# Substitutions in a minibinder against an Enterobacteriaceae prophage protein

The target is a prophage protein from Enterobacteriaceae, or possibly one domain of it. Its binding site is helical, with aliphatic side chains lying beside several basic and polar ones.

Target sequence: MCNKTTPDAAEEAMQILIRALVDVTHMVEIMERKSQSEHEKRKLKTIKIIAKNSLIKVTDILNEDIKRIREKICDA

The starting design is a helical minibinder of 86 residues: SKIVIYLFFMEFLIGLIEQGPSLKEAIKKVKKQLKKLVNNGLISKEQAKELLKDAKKILKMVSEDDDDEEKLEEIVDEIFDIFKRN

In silico complex, binder last:
């Protein structure tokens, strides 16, 4: 078992949670196509919307943070 | 980090919806989870009140088979903003 010594614990936890939401999105899309229950399809759609929108919110913030870091390193 | 706590809470909600408990049971579990976050200093009591209100909206939509995408997106955005303010 390898200990990670490069990223901090908060960043590692964030990556794990992002990965989990991506996996949920893919699994729900498969289950939605296979389901014959309209009730189940609506529940799966709700889960998908929540997962996708949570990822979008976080991704937008992370991209802005990366942009700010690059701007600081590359002084004008 | 605020982002980690947000993701943890959203993943908790997704898991709860997938499990499919009654509305009353789901609300009880949300209250318990929010109490843990407050007790660990991760959110304030005021934030917990706002988060409970939004979680109830989502859980009520699920129990009523309401899959209105725009309404869900607005609630997810509001939850994110609650975590971001701290």
């Amino acid at each position: 078992m390898c200990n990670k010594t490069t990223p901090d614990a908060a960043e590692e936890a964030m990556q794990i949670l992002i990965r989990a939401l991506v996996d949920v999105t893919h699994m729900v899309e498969i289950m939605e196509r296979k389901s014959q229950s309209e009730h189940e399809k609506r529940k799966l759609k709700t889960i998908k919307i929540i997962a996708k929108n949570s990822l979008i919110k976080v991704t937008d913030i992370l991209n802005e943070d990366i942009k700010r870091i690059r701007e600081k390193i590359c002084d004008a | 980090s605020k982002i980690v706590i947000y993701l943890f809470f959203m993943e908790f909600l997704i898991g709860l919806i997938e499990q499919g408990p009654s509305l009353k049971e789901a609300i009880k579990k949300v209250k318990k989870q929010l109490k843990k976050l407050v007790n660990n200093g991760l959110i304030s009591k005021e934030q917990a009140k706002e988060l409970l209100k939004d979680a109830k909206k989502i859980l009520k939509m699920v129990s009523e088979d309401d899959d209105d995408e725009e309404k869900l997106e607005e609630i997810v955005d509001e939850i994110f903003d609650i975590f971001k303010r701290n």

All structures and binding outcomes here are computed predictions, not measurements. Each variant is built on and compared with the parent, the best design so far. Substitutions are always in the binder, and target residues are identified as such.

## V76G and D77N

In helix 4, V76 rests against target I50 and N53, while D77 forms a salt bridge with target K57. The variant's predicted interaction is far weaker than the parent's, and no reliable binding pose emerges. Glycine removes a nonpolar side chain and tends to destabilize helices, while asparagine removes a charge; either could contribute.

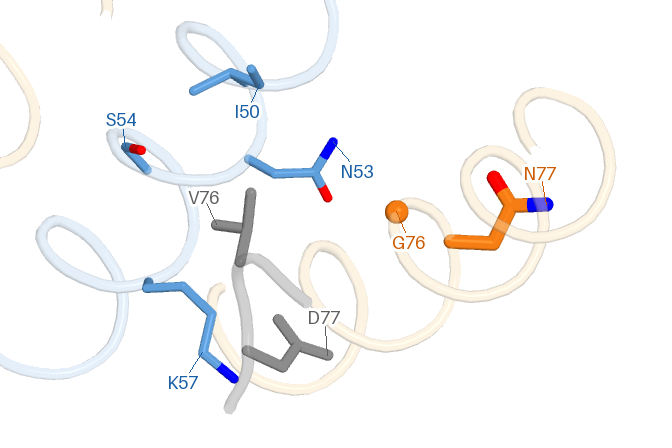
V76G and D77N overlaid on the parent's pose near target I50, N53, S54 and K57, with old side chains gray, new ones orange and target residues blue. Throughout, dashed lines are the polar contacts of just the one model drawn; only those that persist from model to model count as bonds in the text.

## Y6F and D65G

Y6, in helix 1, hydrogen-bonds to target S54 and lies against it and V58. Loop residue D65 hydrogen-bonds to target H39 and contacts R42. With both substitutions, engagement will likely be enhanced, and this variant becomes the parent. F6 keeps both packing partners, whereas G65 only grazes target R42. Glycine may relax the loop and phenylalanine may suit a partly nonpolar site, but this variant cannot separate the two effects.

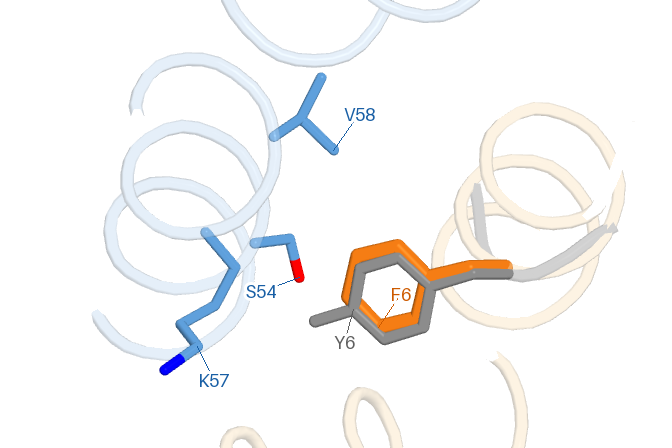
Y6F beside target S54, K57 and V58.

## V62Y and D67S

V62, in helix 3, scarcely reaches target T46. Loop residue D67 contacts target R42 and K45, pairing with the latter's charge. Against the parent, the variant loses on predicted affinity. Y62 reaches target K43, while S67 retains K45 without a salt bridge, and helix 1 contacts also shift. Lost charge pairing or the added bulk could be responsible.

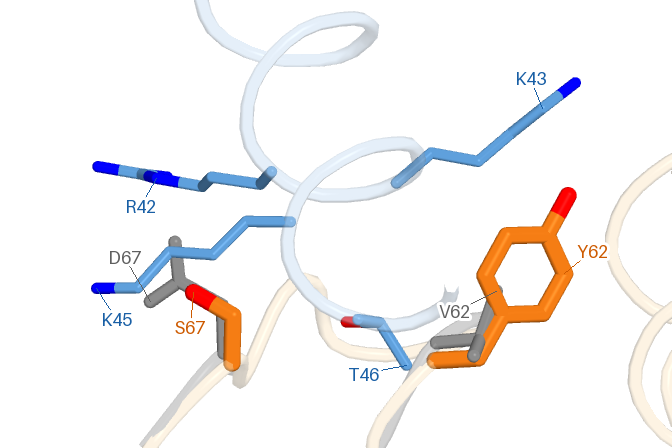
V62Y and D67S with target R42, K43, K45 and T46.

## F8A and E73V

F8, in helix 1, brushes target L17, and E73, in helix 4, leans on target N53. The modelled interaction keeps roughly the parent's strength. Both new residues retain those contacts, although binder I3 loses target I61 and binder E11 loses target L21. Neither the ring nor the charge appears essential, and the parent is retained.

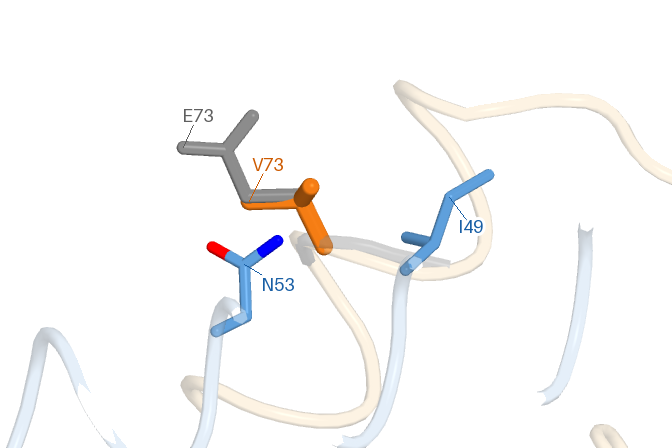
E73V near target I49 and N53.

## E69I

E69, in helix 4, lies against target I49. With isoleucine here, engagement will likely be preserved. I69 contacts target K45 as well as I49, and binder E73 and D77 gain hydrogen bonds to target N53. These additions bring no clear benefit, so E69 stays.

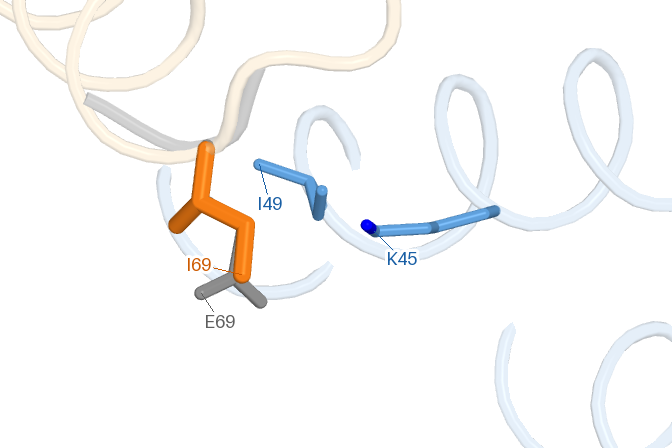
E69I beside target K45 and I49.

## S1R and D77Q

The terminal S1 grazes target A10, and D77 pairs with target K57. The variant loses to the parent on computed affinity. R1 remains marginal, Q77 replaces the salt bridge with a hydrogen bond, and binder I14 loses target I47. Both substitutions make the binder more positive, which may be unfavorable near a basic site, but neither is isolated.

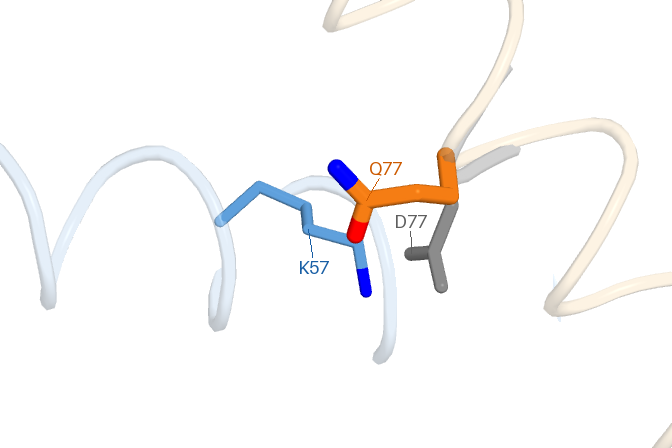
D77Q next to target K57.

## E73N

E73 sits against target N53. The predicted interaction with asparagine here is about as strong as the parent's. N73 keeps the contact and adds a backbone hydrogen bond, and binder D77 also bonds to target N53. Extra polar contacts may merely replace bonds to water, and the substitution is not retained.

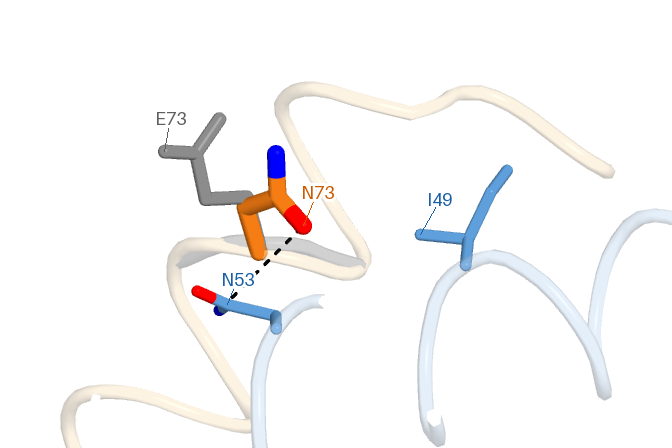
E73N with target I49 and N53.

## V4I

V4, in helix 1, touches target A10, A13 and M14. If the binder takes on V4I, its engagement will likely be unchanged. I4 keeps target A10 and M14 but loses A13. Either branched side chain seems adequate, and valine stays.

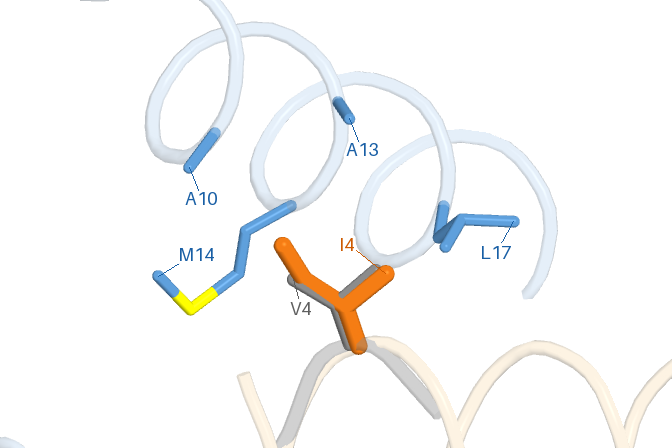
V4I among target A10, A13, M14 and L17.

## D77S

D77 packs against target K57 and pairs with its charge. Serine ties with the parent on predicted affinity and is not adopted. S77 makes only a hydrogen bond to the lysine, so the salt bridge appears dispensable. This shifts suspicion toward V76G in the earlier pairing with D77N, without proving it responsible.

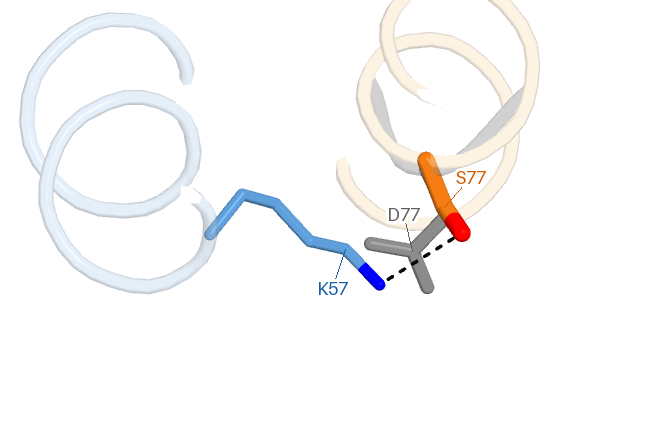
D77S facing target K57.

## K2R and D67G

K2, in helix 1, has no persistent target contact, while D67 engages target R42 and K45. The modelled interaction loses strength against the parent. R2 also lacks a steady partner, and G67 only skims target T46 and I49. As with D67S, the salt bridge disappears, making it a plausible cause, though both variants carry a second substitution.

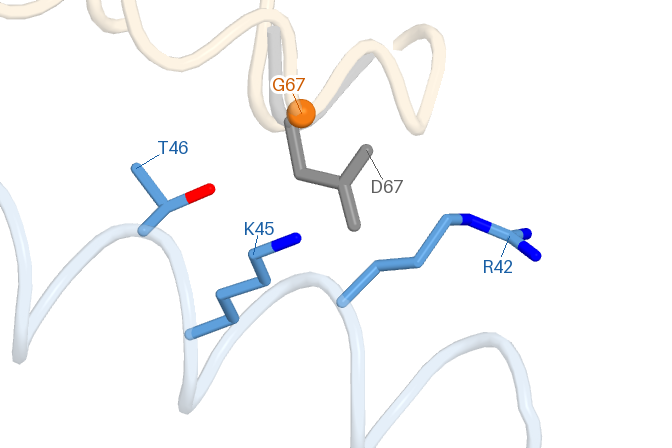
D67G near target R42, K45 and T46.

## L7V and E73S

L7, in helix 1, bridges target L17 and V58, and E73 contacts target N53. Together these substitutions will likely impair engagement severely. V7 touches target L17 and L21 but no longer V58, S73 hydrogen-bonds to target N53, and binder E11 loses its bond to the target L21 backbone. Because position 73 tolerates other replacements, the shortened leucine is the likelier cause.

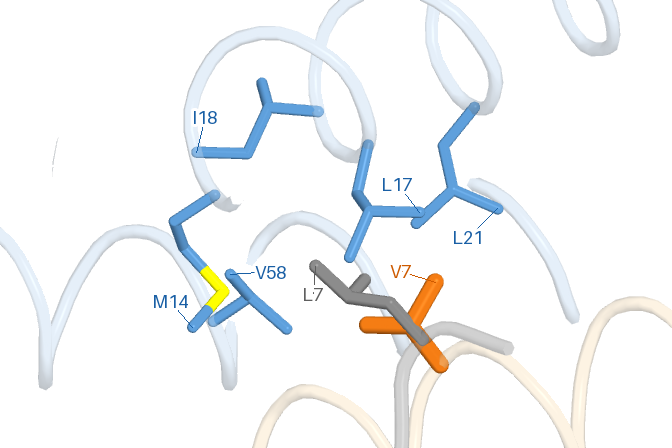
L7V among target M14, L17, I18, L21 and V58.

## E11Y

E11, in helix 1, contacts target L21 and hydrogen-bonds to its backbone. Tyrosine wins on predicted affinity, and this variant becomes the parent. Y11 gives up the hydrogen bond but covers target A20 as well as L21. A ring probably suits this nonpolar patch better than a carboxylate, which is costly to strip of water.

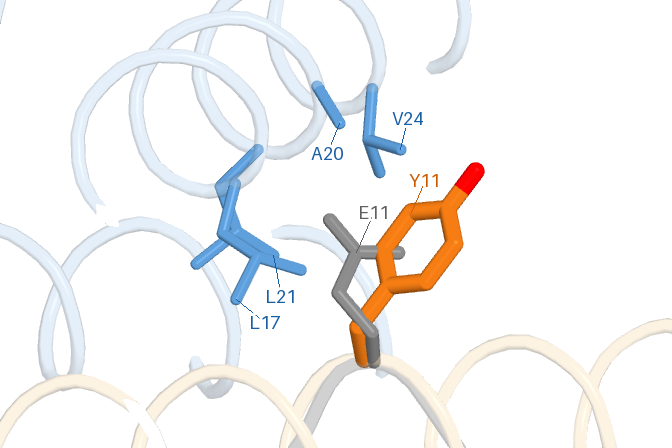
E11Y with target L17, A20, L21 and V24.

## G65D

In the current parent, G65 makes a backbone hydrogen bond with target R42. Restoring aspartate weakens the computed interaction drastically, leaving no dependable pose. Glycine therefore matters in this background, perhaps by permitting a loop shape that aspartate resists. The starting design does dock with D65, so the penalty seems to depend on context.

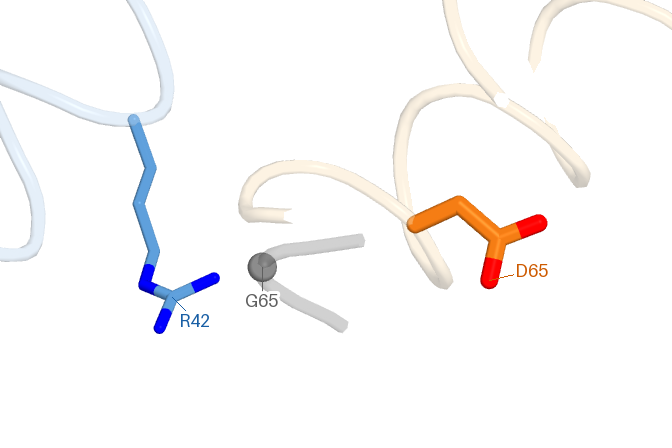
G65D overlaid on the parent's pose beside target R42.

## E73N with Y11 present

E73 still rests on target N53. With asparagine in this background, engagement will likely be preserved. The same hydrogen bonds to target N53 appear, from the N73 backbone contact and from binder D77, again without evident advantage. E73 remains.

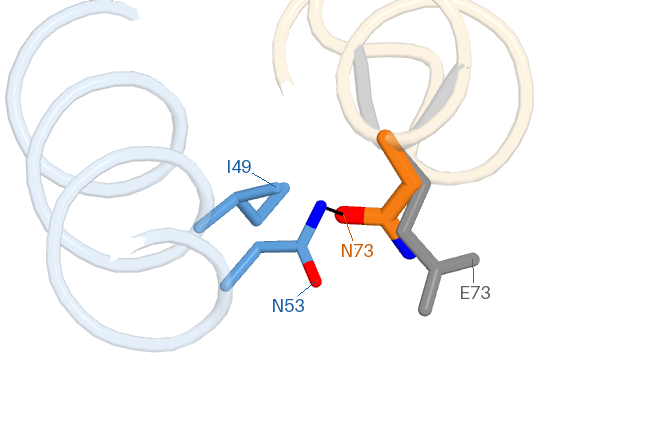
E73N alongside target I49 and N53.

## L7G and F80W

L7 spans target L17 and V58, while F80, in helix 4, lies on target K57 and I61. The variant loses heavily on predicted affinity. W80 keeps both partners, but G7 hardly reaches target L17. Binder F6 gains target K57, Y11 gains target V24, and I14 loses target I47. A cavity and a weakened helix at position 7 would fit the L7V result, although tryptophan may contribute.

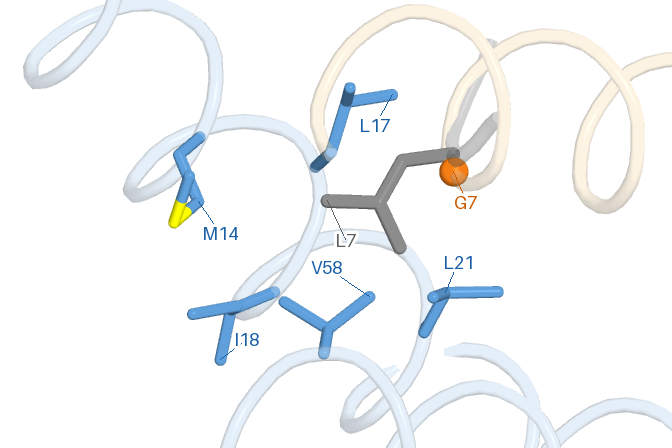
L7G amid target M14, L17, I18, L21 and V58.

## E69A and D77F

E69 touches target I49, and D77 forms its salt bridge with target K57. The predicted interaction is weaker than the parent's. A69 retains target I49, F77 lies on target N53 and K57, and binder V76 gains target S54. The contacts do not readily explain the loss. Each charge can be removed singly, so the cause may be their joint removal or a ring in polar surroundings.

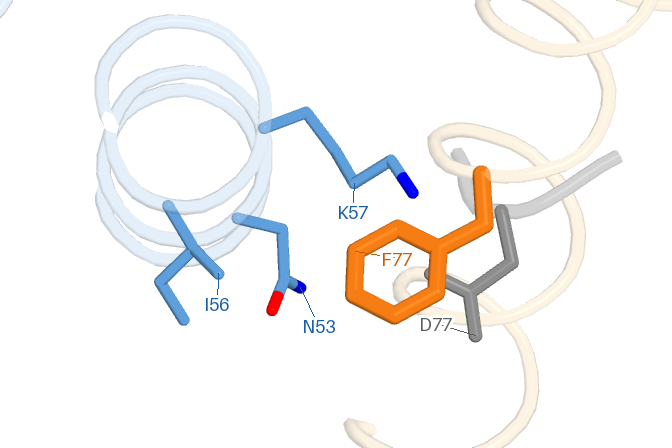
D77F near target N53, I56 and K57.

## Y11L

Y11 covers target A20 and L21. With leucine instead, engagement will likely be maintained. L11 keeps both partners and adds target L17, suggesting that nonpolar bulk matters here more than aromaticity. The parent retains tyrosine.

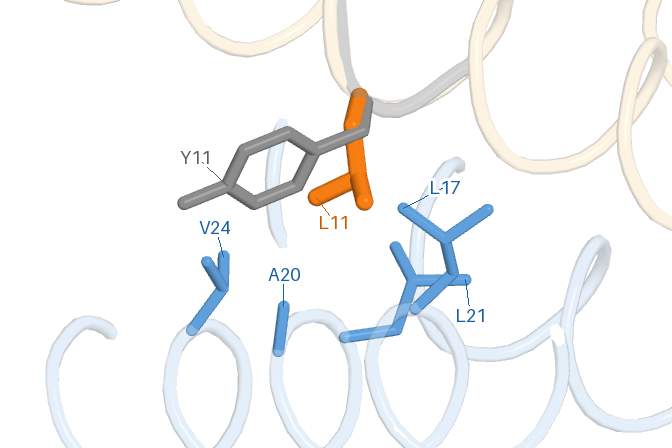
Y11L beside target L17, A20, L21 and V24.

## The design carrying Y6F, E11Y and D65G

The best design combines these three substitutions. It has a confidently modelled interface and is predicted to bind far better than the starting design.

Final sequence: SKIVIFLFFMYFLIGLIEQGPSLKEAIKKVKKQLKKLVNNGLISKEQAKELLKDAKKILKMVSEGDDDEEKLEEIVDEIFDIFKRN

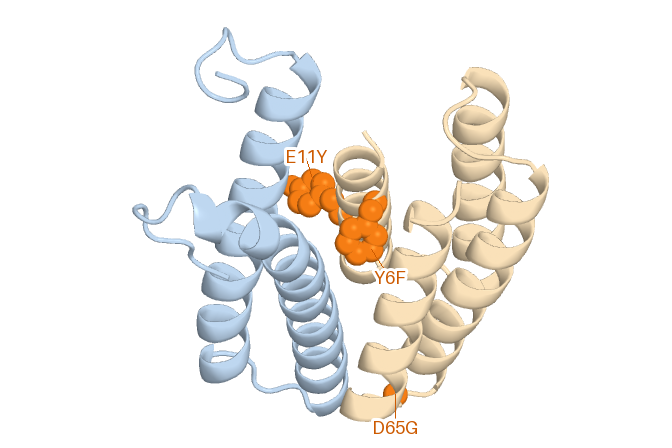
The whole final complex, with the target pale blue, the binder pale orange and side chains that differ from the start shown as orange spheres.

## What the target wants from a binder

The predictions favor a nonpolar face on helix 1. Leucine at position 7 spans target L17 and V58, tyrosine or leucine at 11 covers target A20 and L21, and F6 meets target S54 and V58. Binder I3, I14, I17 and L72 also pack at the modelled interface but are untested, while V76 and F80 line helix 4's contact with target I50, K57 and I61.

In the loop, the predictions favor glycine at 65 and probably aspartate at 67, which pairs with both target R42 and K45 in the final model. Positions 4, 8, 69 and 73 accept some variation, and serine suffices at 77.

The predictions argue against restoring aspartate at 65 or keeping glutamate at 11. On the less direct evidence of paired substitutions, they also disfavor shrinking L7 or V76, removing the charge at 67, and combining alanine at 69 with phenylalanine at 77. Extra hydrogen bonds to target N53 offer no predicted gain.